User: The target is a bacterial transporter, or possibly one domain of it: MDTNKQPANRPALEGITLEMMVTQLSERIGWEAMGAAVPIRCFAHDPSIKSSLKFLRRTPWARAKVEELYLRVK

The starting antibody Fv is: VH: EVQLVQSGAEVKKPGSSVKVSCKASGGTFRKSEISWVRQAPGQGLEWMGVIDNDDGTADYAQKFQGRVTITADESTSTAYMELSSLRSEDTAVYYCARDLRTDDYYKEKYWGQGTLVTVSS VL: NFMLTQPHSVSESPGKTVTISCTRSSGGIAYYNVQWYQQRPGSAPTTVIYRATDRQSGVPDRFSGSIDSSSNSASLTISGLKTEDEADYYCQSEDAEIYTFVFGGGTKLTVL

Predicted structure:
């Protein structure tokens, strides 16, 4: 059975909050590249740190994809 | 300890409005959301809307859009739900529920005791 | 939009184990949060499980939540049943992209 798509325990993310990940991604690669990699509405339509966090805190699959992206580009 | 205390029962006439309060204690008020959920007699739970206590932004179920207004007052740690143009089918127990959050996730959810609103002619 | 389907009722004897299912009609249930609530007659709901598997503070460890991706369902399992567990149980899930929050129809648990 596949487990829940909740964010996995990732030691490389220790001490790194969701806000830090989204902030650093937006600064490093920009919202357009983030939306291409993780196609969710909050990265494409009036993107902001706040709207992204509101969505990601409630959306396990999207949070996991953002974590994967962050680890690829850091 | 986290607690939610709601205002008392109300009897209303059709066409009027009701405003129910929900006073939260415990935790940091801004690090939570307050949802409103109602339950008609003998029925299940129905989500009405939510307010983000961090910035005061509210979102509503489509069924209630235009009739419901949800607000919060950080200084008193109190959320309010106002339902207008009341009809007999709005007779229900109205609950507030508070989702606590961390920086990363919404976690534990706490419920108020409920407020019975009776709409009768 | 999606629906959550629960059995209307379940029953079991004290000391036994019961499982209450919650099937999501669209969207993979494993991709979204799931909550479980208990409501005793005449009382407000209380939270049992949040984020599919996490117990609310003060909830005994004989309550557990799980996900089955193959049937697209969540389950609440109650072991060591007590008469005080007799209540209605509601699952709830969400899709934050369209800000949709849905309750299941509820399951009446009878402890005989």

Where do they meet?

Reply: At a mostly helical, positively charged site, where target Arg41, Lys50, Lys54, Arg57, Arg58 and Arg63 accompany the nonpolar Phe55, Pro60 and Trp61. The structures are modeled, so every binding effect is a prediction rather than a measurement. Numbering is sequential along each chain; antibody residues carry VH or VL, and the rest belong to the target.

User: VL Ala30 shares a backbone hydrogen bond with target Lys5. Does the A30G mutant hold on any differently?

Reply: Not really; predicted binding is about the same, so the starting design remains the current lead. Glycine only grazes Thr3, Asn4 and Lys5, and VL Arg51 loses its hydrogen bond to Gln6, suggesting these bonds matter little.

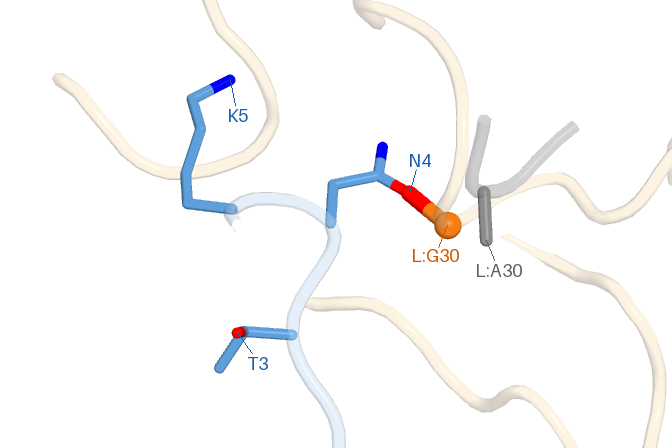
VL A30G near Thr3, Asn4 and Lys5, with the old side chain gray, the new residue orange and target residues blue. Each close-up shows one of several predicted models, with close polar atoms joined by dashes; some don't hold up in repeat predictions, and the text doesn't count them.

User: VL Ala96 rests against target Phe55. Does A96L tighten or loosen the complex?

Reply: It tightens the modeled complex and becomes the current lead. Leucine touches both Phe55 and Arg58, probably filling space that a methyl group cannot.

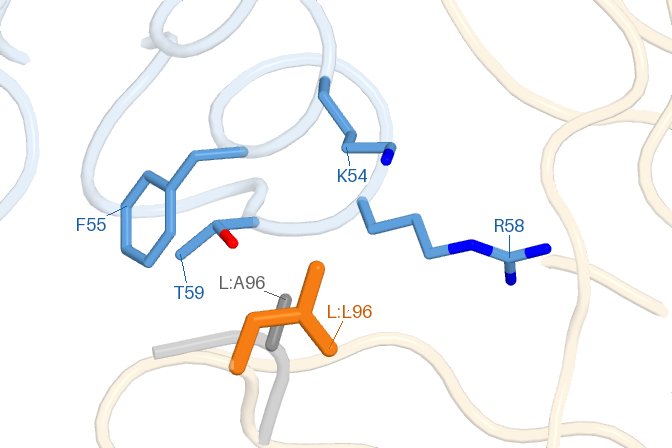
VL A96L with target Lys54, Phe55, Arg58 and Thr59.

User: VL Glu97 also touches Phe55. What is the net effect of E97D?

Reply: A net gain in predicted binding, and the change is kept. The pose shifts, and the shorter acid lies against Arg41 in a salt bridge. VH Asp55 and VH Asp59 gain bridges to Lys50 and Lys54, while VH Asp104 loses one to Arg63. Better overall charge pairing may explain the gain.

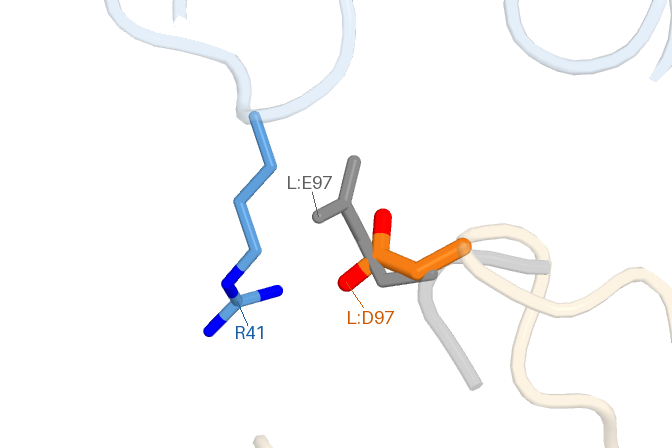
VL E97D by target Arg41, with the old binder overlaid on the new pose.

User: VL Tyr31 contacts target Arg41, Phe55 and Trp61, with a hydrogen bond to the Arg41 backbone and another from its own backbone to Trp61. Does Y31R alter the hold?

Reply: Yes, it is predicted to lose hold. The pose moves, and arginine retains only packing against Trp61. A positive charge probably sits poorly near Arg41.

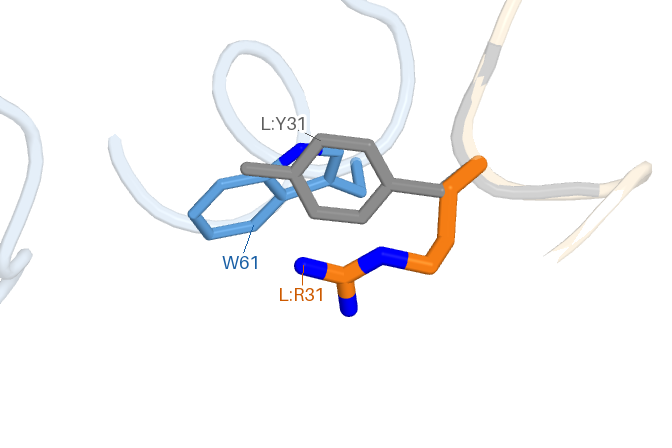
VL Y31R by target Trp61, with the old binder overlaid on the new pose.

User: Does VL Y31F, removing just that tyrosine's hydroxyl, tighten or loosen the complex?

Reply: It loosens it in the model. Phenylalanine keeps the Trp61 contacts and touches Met1, but leaves Arg41 and Phe55, and VL Tyr32 loses its bond to Arg41. The hydroxyl seems to anchor the ring.

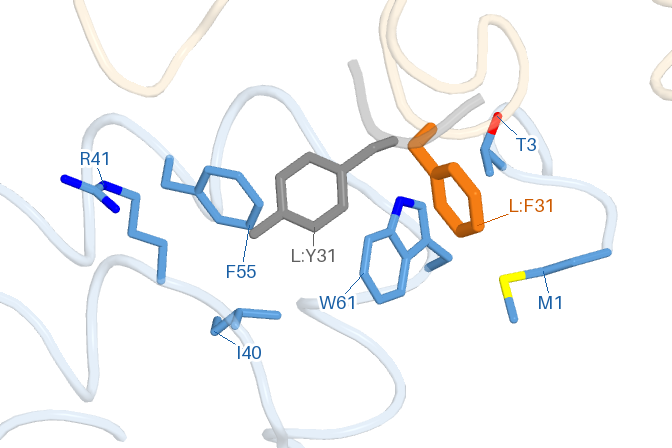
VL Y31F with target Met1, Arg41, Phe55 and Trp61.

User: What is the net effect of a larger ring there, VL Y31W?

Reply: A predicted net loss. Tryptophan keeps only the Trp61 contacts, so extra aromatic surface apparently cannot replace tyrosine's bond to Arg41.

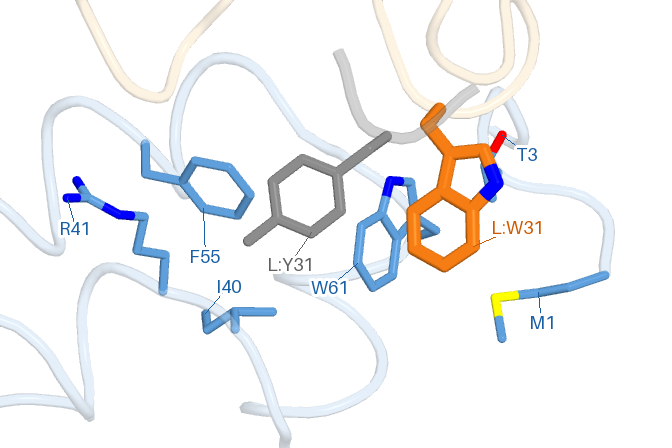
VL Y31W with target Ile40, Arg41, Phe55 and Trp61.

User: VH Thr57 touches and hydrogen-bonds to target Lys50. Does the T57Y mutant hold on differently?

Reply: Yes, its predicted hold is far weaker. Tyrosine merely brushes Lys54, the pose shifts, and VH Asp59 loses its bridge to that lysine. The ring may be too bulky here.

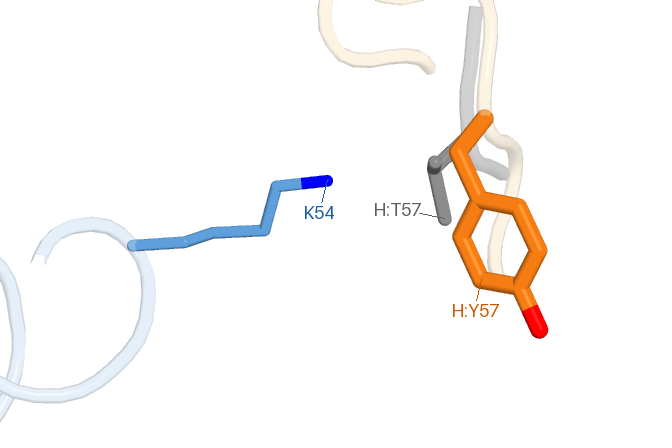
VH T57Y by target Lys54, with the old binder overlaid on the new pose.

User: VH Glu33 forms a salt bridge with target Arg58. Does E33R tighten or loosen the complex?

Reply: It is predicted to loosen it greatly. No reliable pose emerges, so the new contacts are unknown, but replacing an attraction to Arg58 with repulsion is a plausible cause.

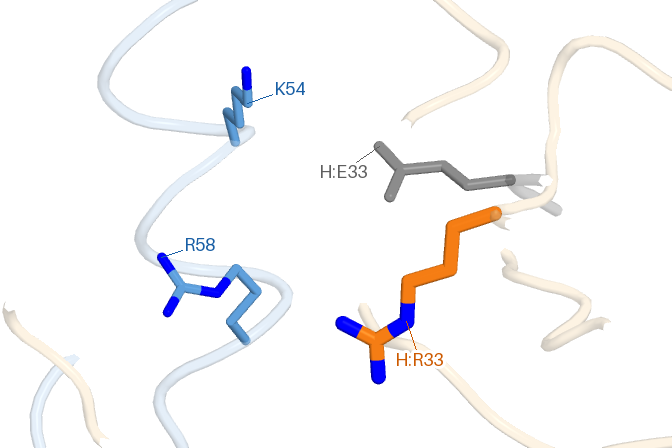
VH E33R with target Lys54 and Arg58.

User: Back at VL Tyr31, which spans Arg41, Phe55 and Trp61, what is the net effect of Y31K?

Reply: A net loss in computed binding. Lysine touches only Trp61 in a shifted pose. Like arginine, it probably cannot reproduce the ring's packing or the hydroxyl's bond.

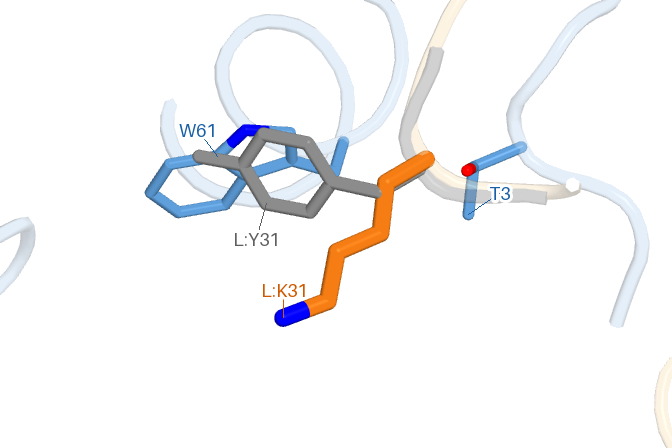
VL Y31K by target Thr3 and Trp61, with the old binder overlaid on the new pose.

User: VL Arg51 only skims target Asn4 and Pro60. Does R51H make a difference to the hold?

Reply: Yes, it holds on better in the model and becomes the current lead. Histidine settles against Pro60, as does VH Tyr105. VH Asp104 gains a bridge to Arg57, and the VH Asp103 backbone switches its bond from Arg57 to Arg63. A compact, mostly neutral ring likely suits a proline on this positive surface.

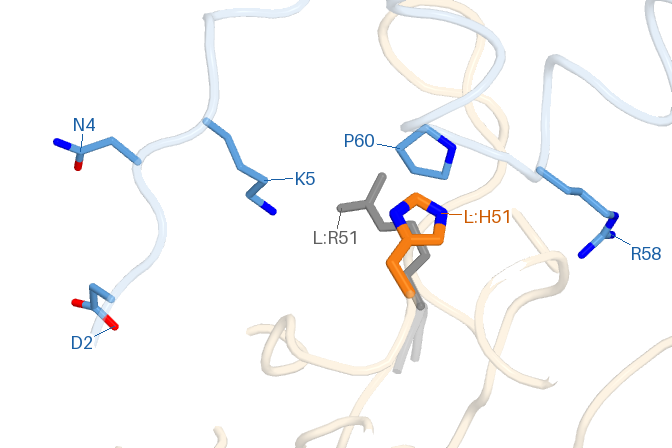
VL R51H with target Asn4, Lys5, Arg58 and Pro60.

User: VL Tyr31 now lies against Ile40, Phe55 and Trp61, keeping both hydrogen bonds. Does Y31R tighten or loosen this complex?

Reply: It loosens the modeled complex sharply. Arginine keeps only the Trp61 contacts, the pose shifts, and the VH contacts just gained disappear. The tyrosine may help position both chains.

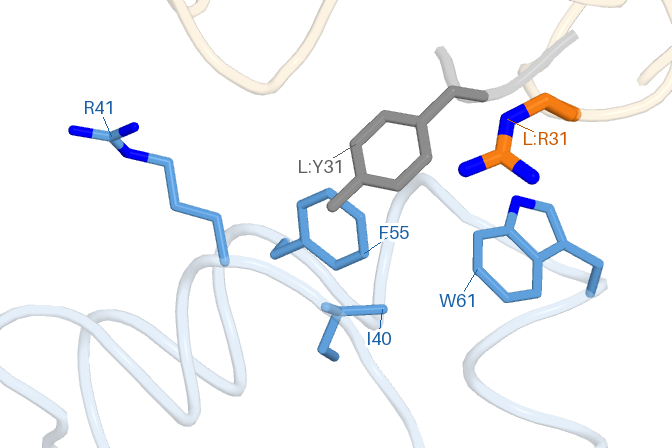
VL Y31R with target Ile40, Arg41, Phe55 and Trp61.

User: And the net effect of shrinking that tyrosine with VL Y31V?

Reply: A predicted loss. Only the backbone bond to Trp61 survives at this position, although VL Tyr32 picks up Phe55. Valine is probably too short to span the patch.

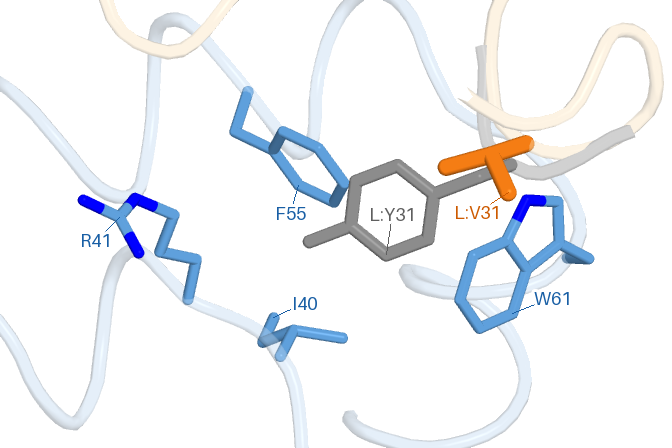
VL Y31V with target Ile40, Arg41, Phe55 and Trp61.

User: VH Asp104 bridges to target Arg57, touches Leu18 and bonds to its backbone, and bonds through its own backbone to Arg63. Does D104Y alter the hold?

Reply: Yes, the modeled hold weakens. In a shifted pose, tyrosine bonds to the Ile16 backbone and touches Thr17, Met21 and Arg63. These contacts apparently do not repay the lost salt bridge and hydrogen bonds.

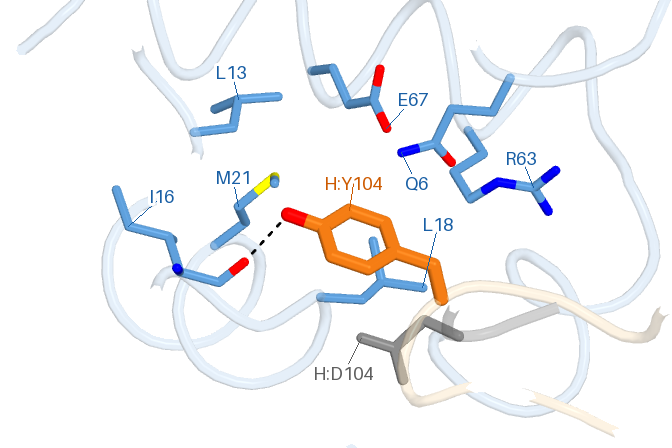
VH D104Y with target Ile16, Leu18, Met21 and Arg63.

User: VH Thr57 still hydrogen-bonds to Lys50. Does T57D tighten or loosen the complex?

Reply: Neither; predicted binding is about level, and the current lead stays. Aspartate bridges to both Lys50 and Lys54, but they already have acidic partners, so another may add little.

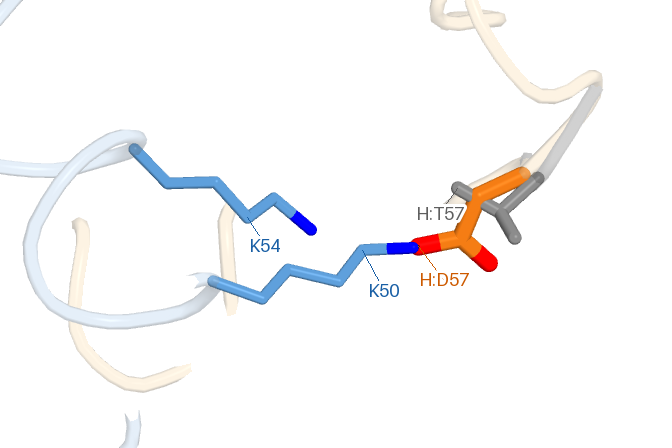
VH T57D with target Lys50 and Lys54.

User: VH Tyr106 lies against target Arg57 and Arg58, sharing a backbone bond with Arg57. What is the net effect of Y106W?

Reply: A large loss in predicted binding. Tryptophan keeps those interactions, and others appear elsewhere, so the contacts do not explain the result.

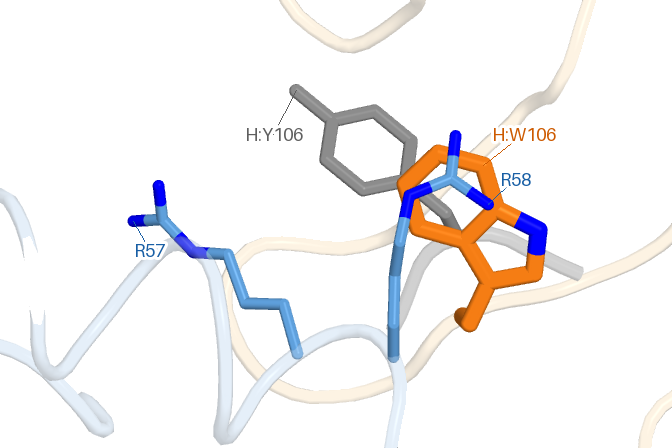
VH Y106W with target Arg57 and Arg58.

User: VL Asn33 hydrogen-bonds to the target's Arg58 backbone. Does the N33E mutant hold on differently?

Reply: Not really; the prediction is much as before, and the change is not kept. Glutamate trades that bond for contact with Pro60, while VL Asp97 loses packing against Arg41. The effects may roughly cancel.

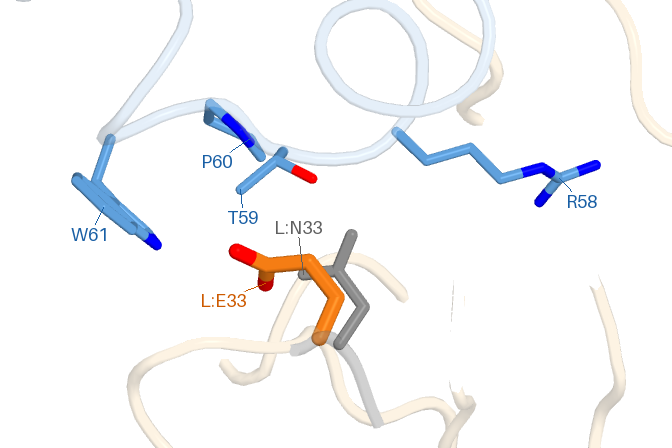
VL N33E with target Arg58, Thr59, Pro60 and Trp61.

User: The backbone of VL Ala30 now bonds to target Trp61. Does A30I tighten or loosen the complex?

Reply: It loosens it in the model. Isoleucine scarcely reaches Trp61, and VL Tyr31 loses its Arg41 bond and Phe55 contact. The branched side chain probably disturbs its neighbor's placement.

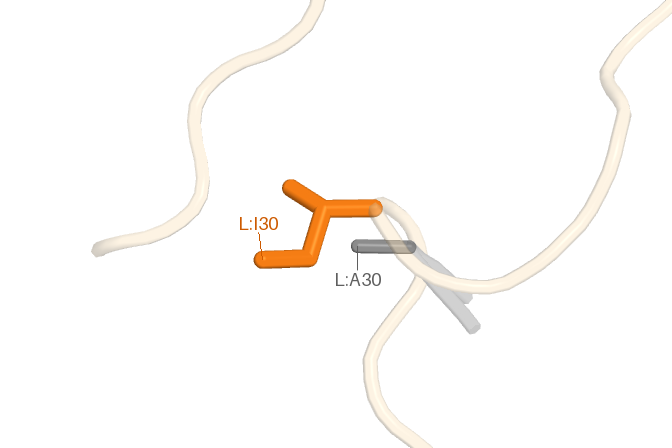
VL A30I, with no target residue close enough to draw.

User: VH Arg101 presses against target Arg57, putting like charges together. What is the net effect of R101Q?

Reply: Essentially none is predicted, so the current lead stands. Glutamine keeps the contact without the charge, suggesting the repulsion costs little.

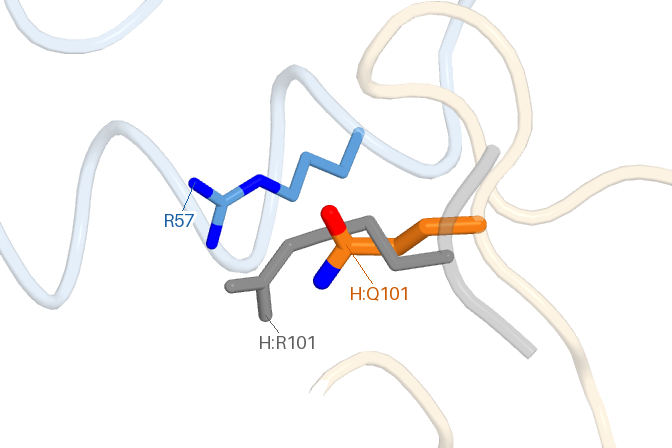
VH R101Q with target Arg57.

User: Which design comes out best overall?

Reply: The one combining VL A96L, E97D and R51H: VH: EVQLVQSGAEVKKPGSSVKVSCKASGGTFRKSEISWVRQAPGQGLEWMGVIDNDDGTADYAQKFQGRVTITADESTSTAYMELSSLRSEDTAVYYCARDLRTDDYYKEKYWGQGTLVTVSS VL: NFMLTQPHSVSESPGKTVTISCTRSSGGIAYYNVQWYQQRPGSAPTTVIYHATDRQSGVPDRFSGSIDSSSNSASLTISGLKTEDEADYYCQSEDLDIYTFVFGGGTKLTVL

It is predicted to bind far better than the start, and its interface is modeled with confidence.

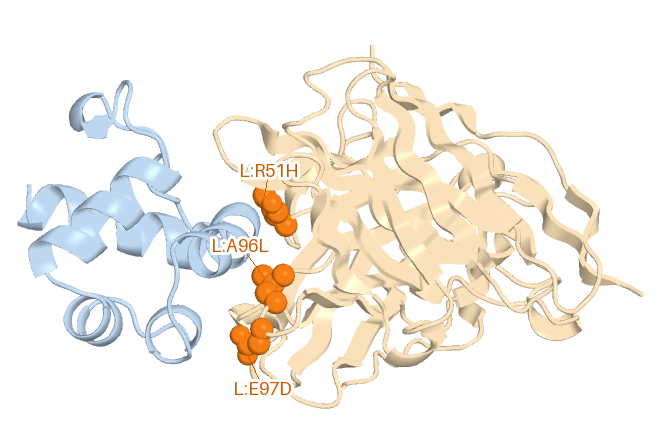
The whole final complex, target pale blue and binder pale orange, with side chains that differ from the start as orange spheres.

User: What does this target want from a binder?

Reply: The predictions favor well-placed acids facing its basic residues: VH Glu33 at Arg58, VH Asp104 at Arg57 and VL Asp97 at Arg41. Aspartates at VH 55, 59 and 99 also form bridges, though no mutant tests them. For packing, they favor VL Leu96 against Phe55 and Arg58, VL His51 against Pro60, and VH Tyr106 against Arg57 and Arg58. VL Tyr31, pairing a ring with a hydrogen-bonding hydroxyl, outperforms every replacement tried.

They argue against positive charge at VH 33 or VL 31, and against bulkier side chains at VL 30 and VH 57, 104 and 106. Extra salt bridges or contacts alone do not guarantee better predicted binding.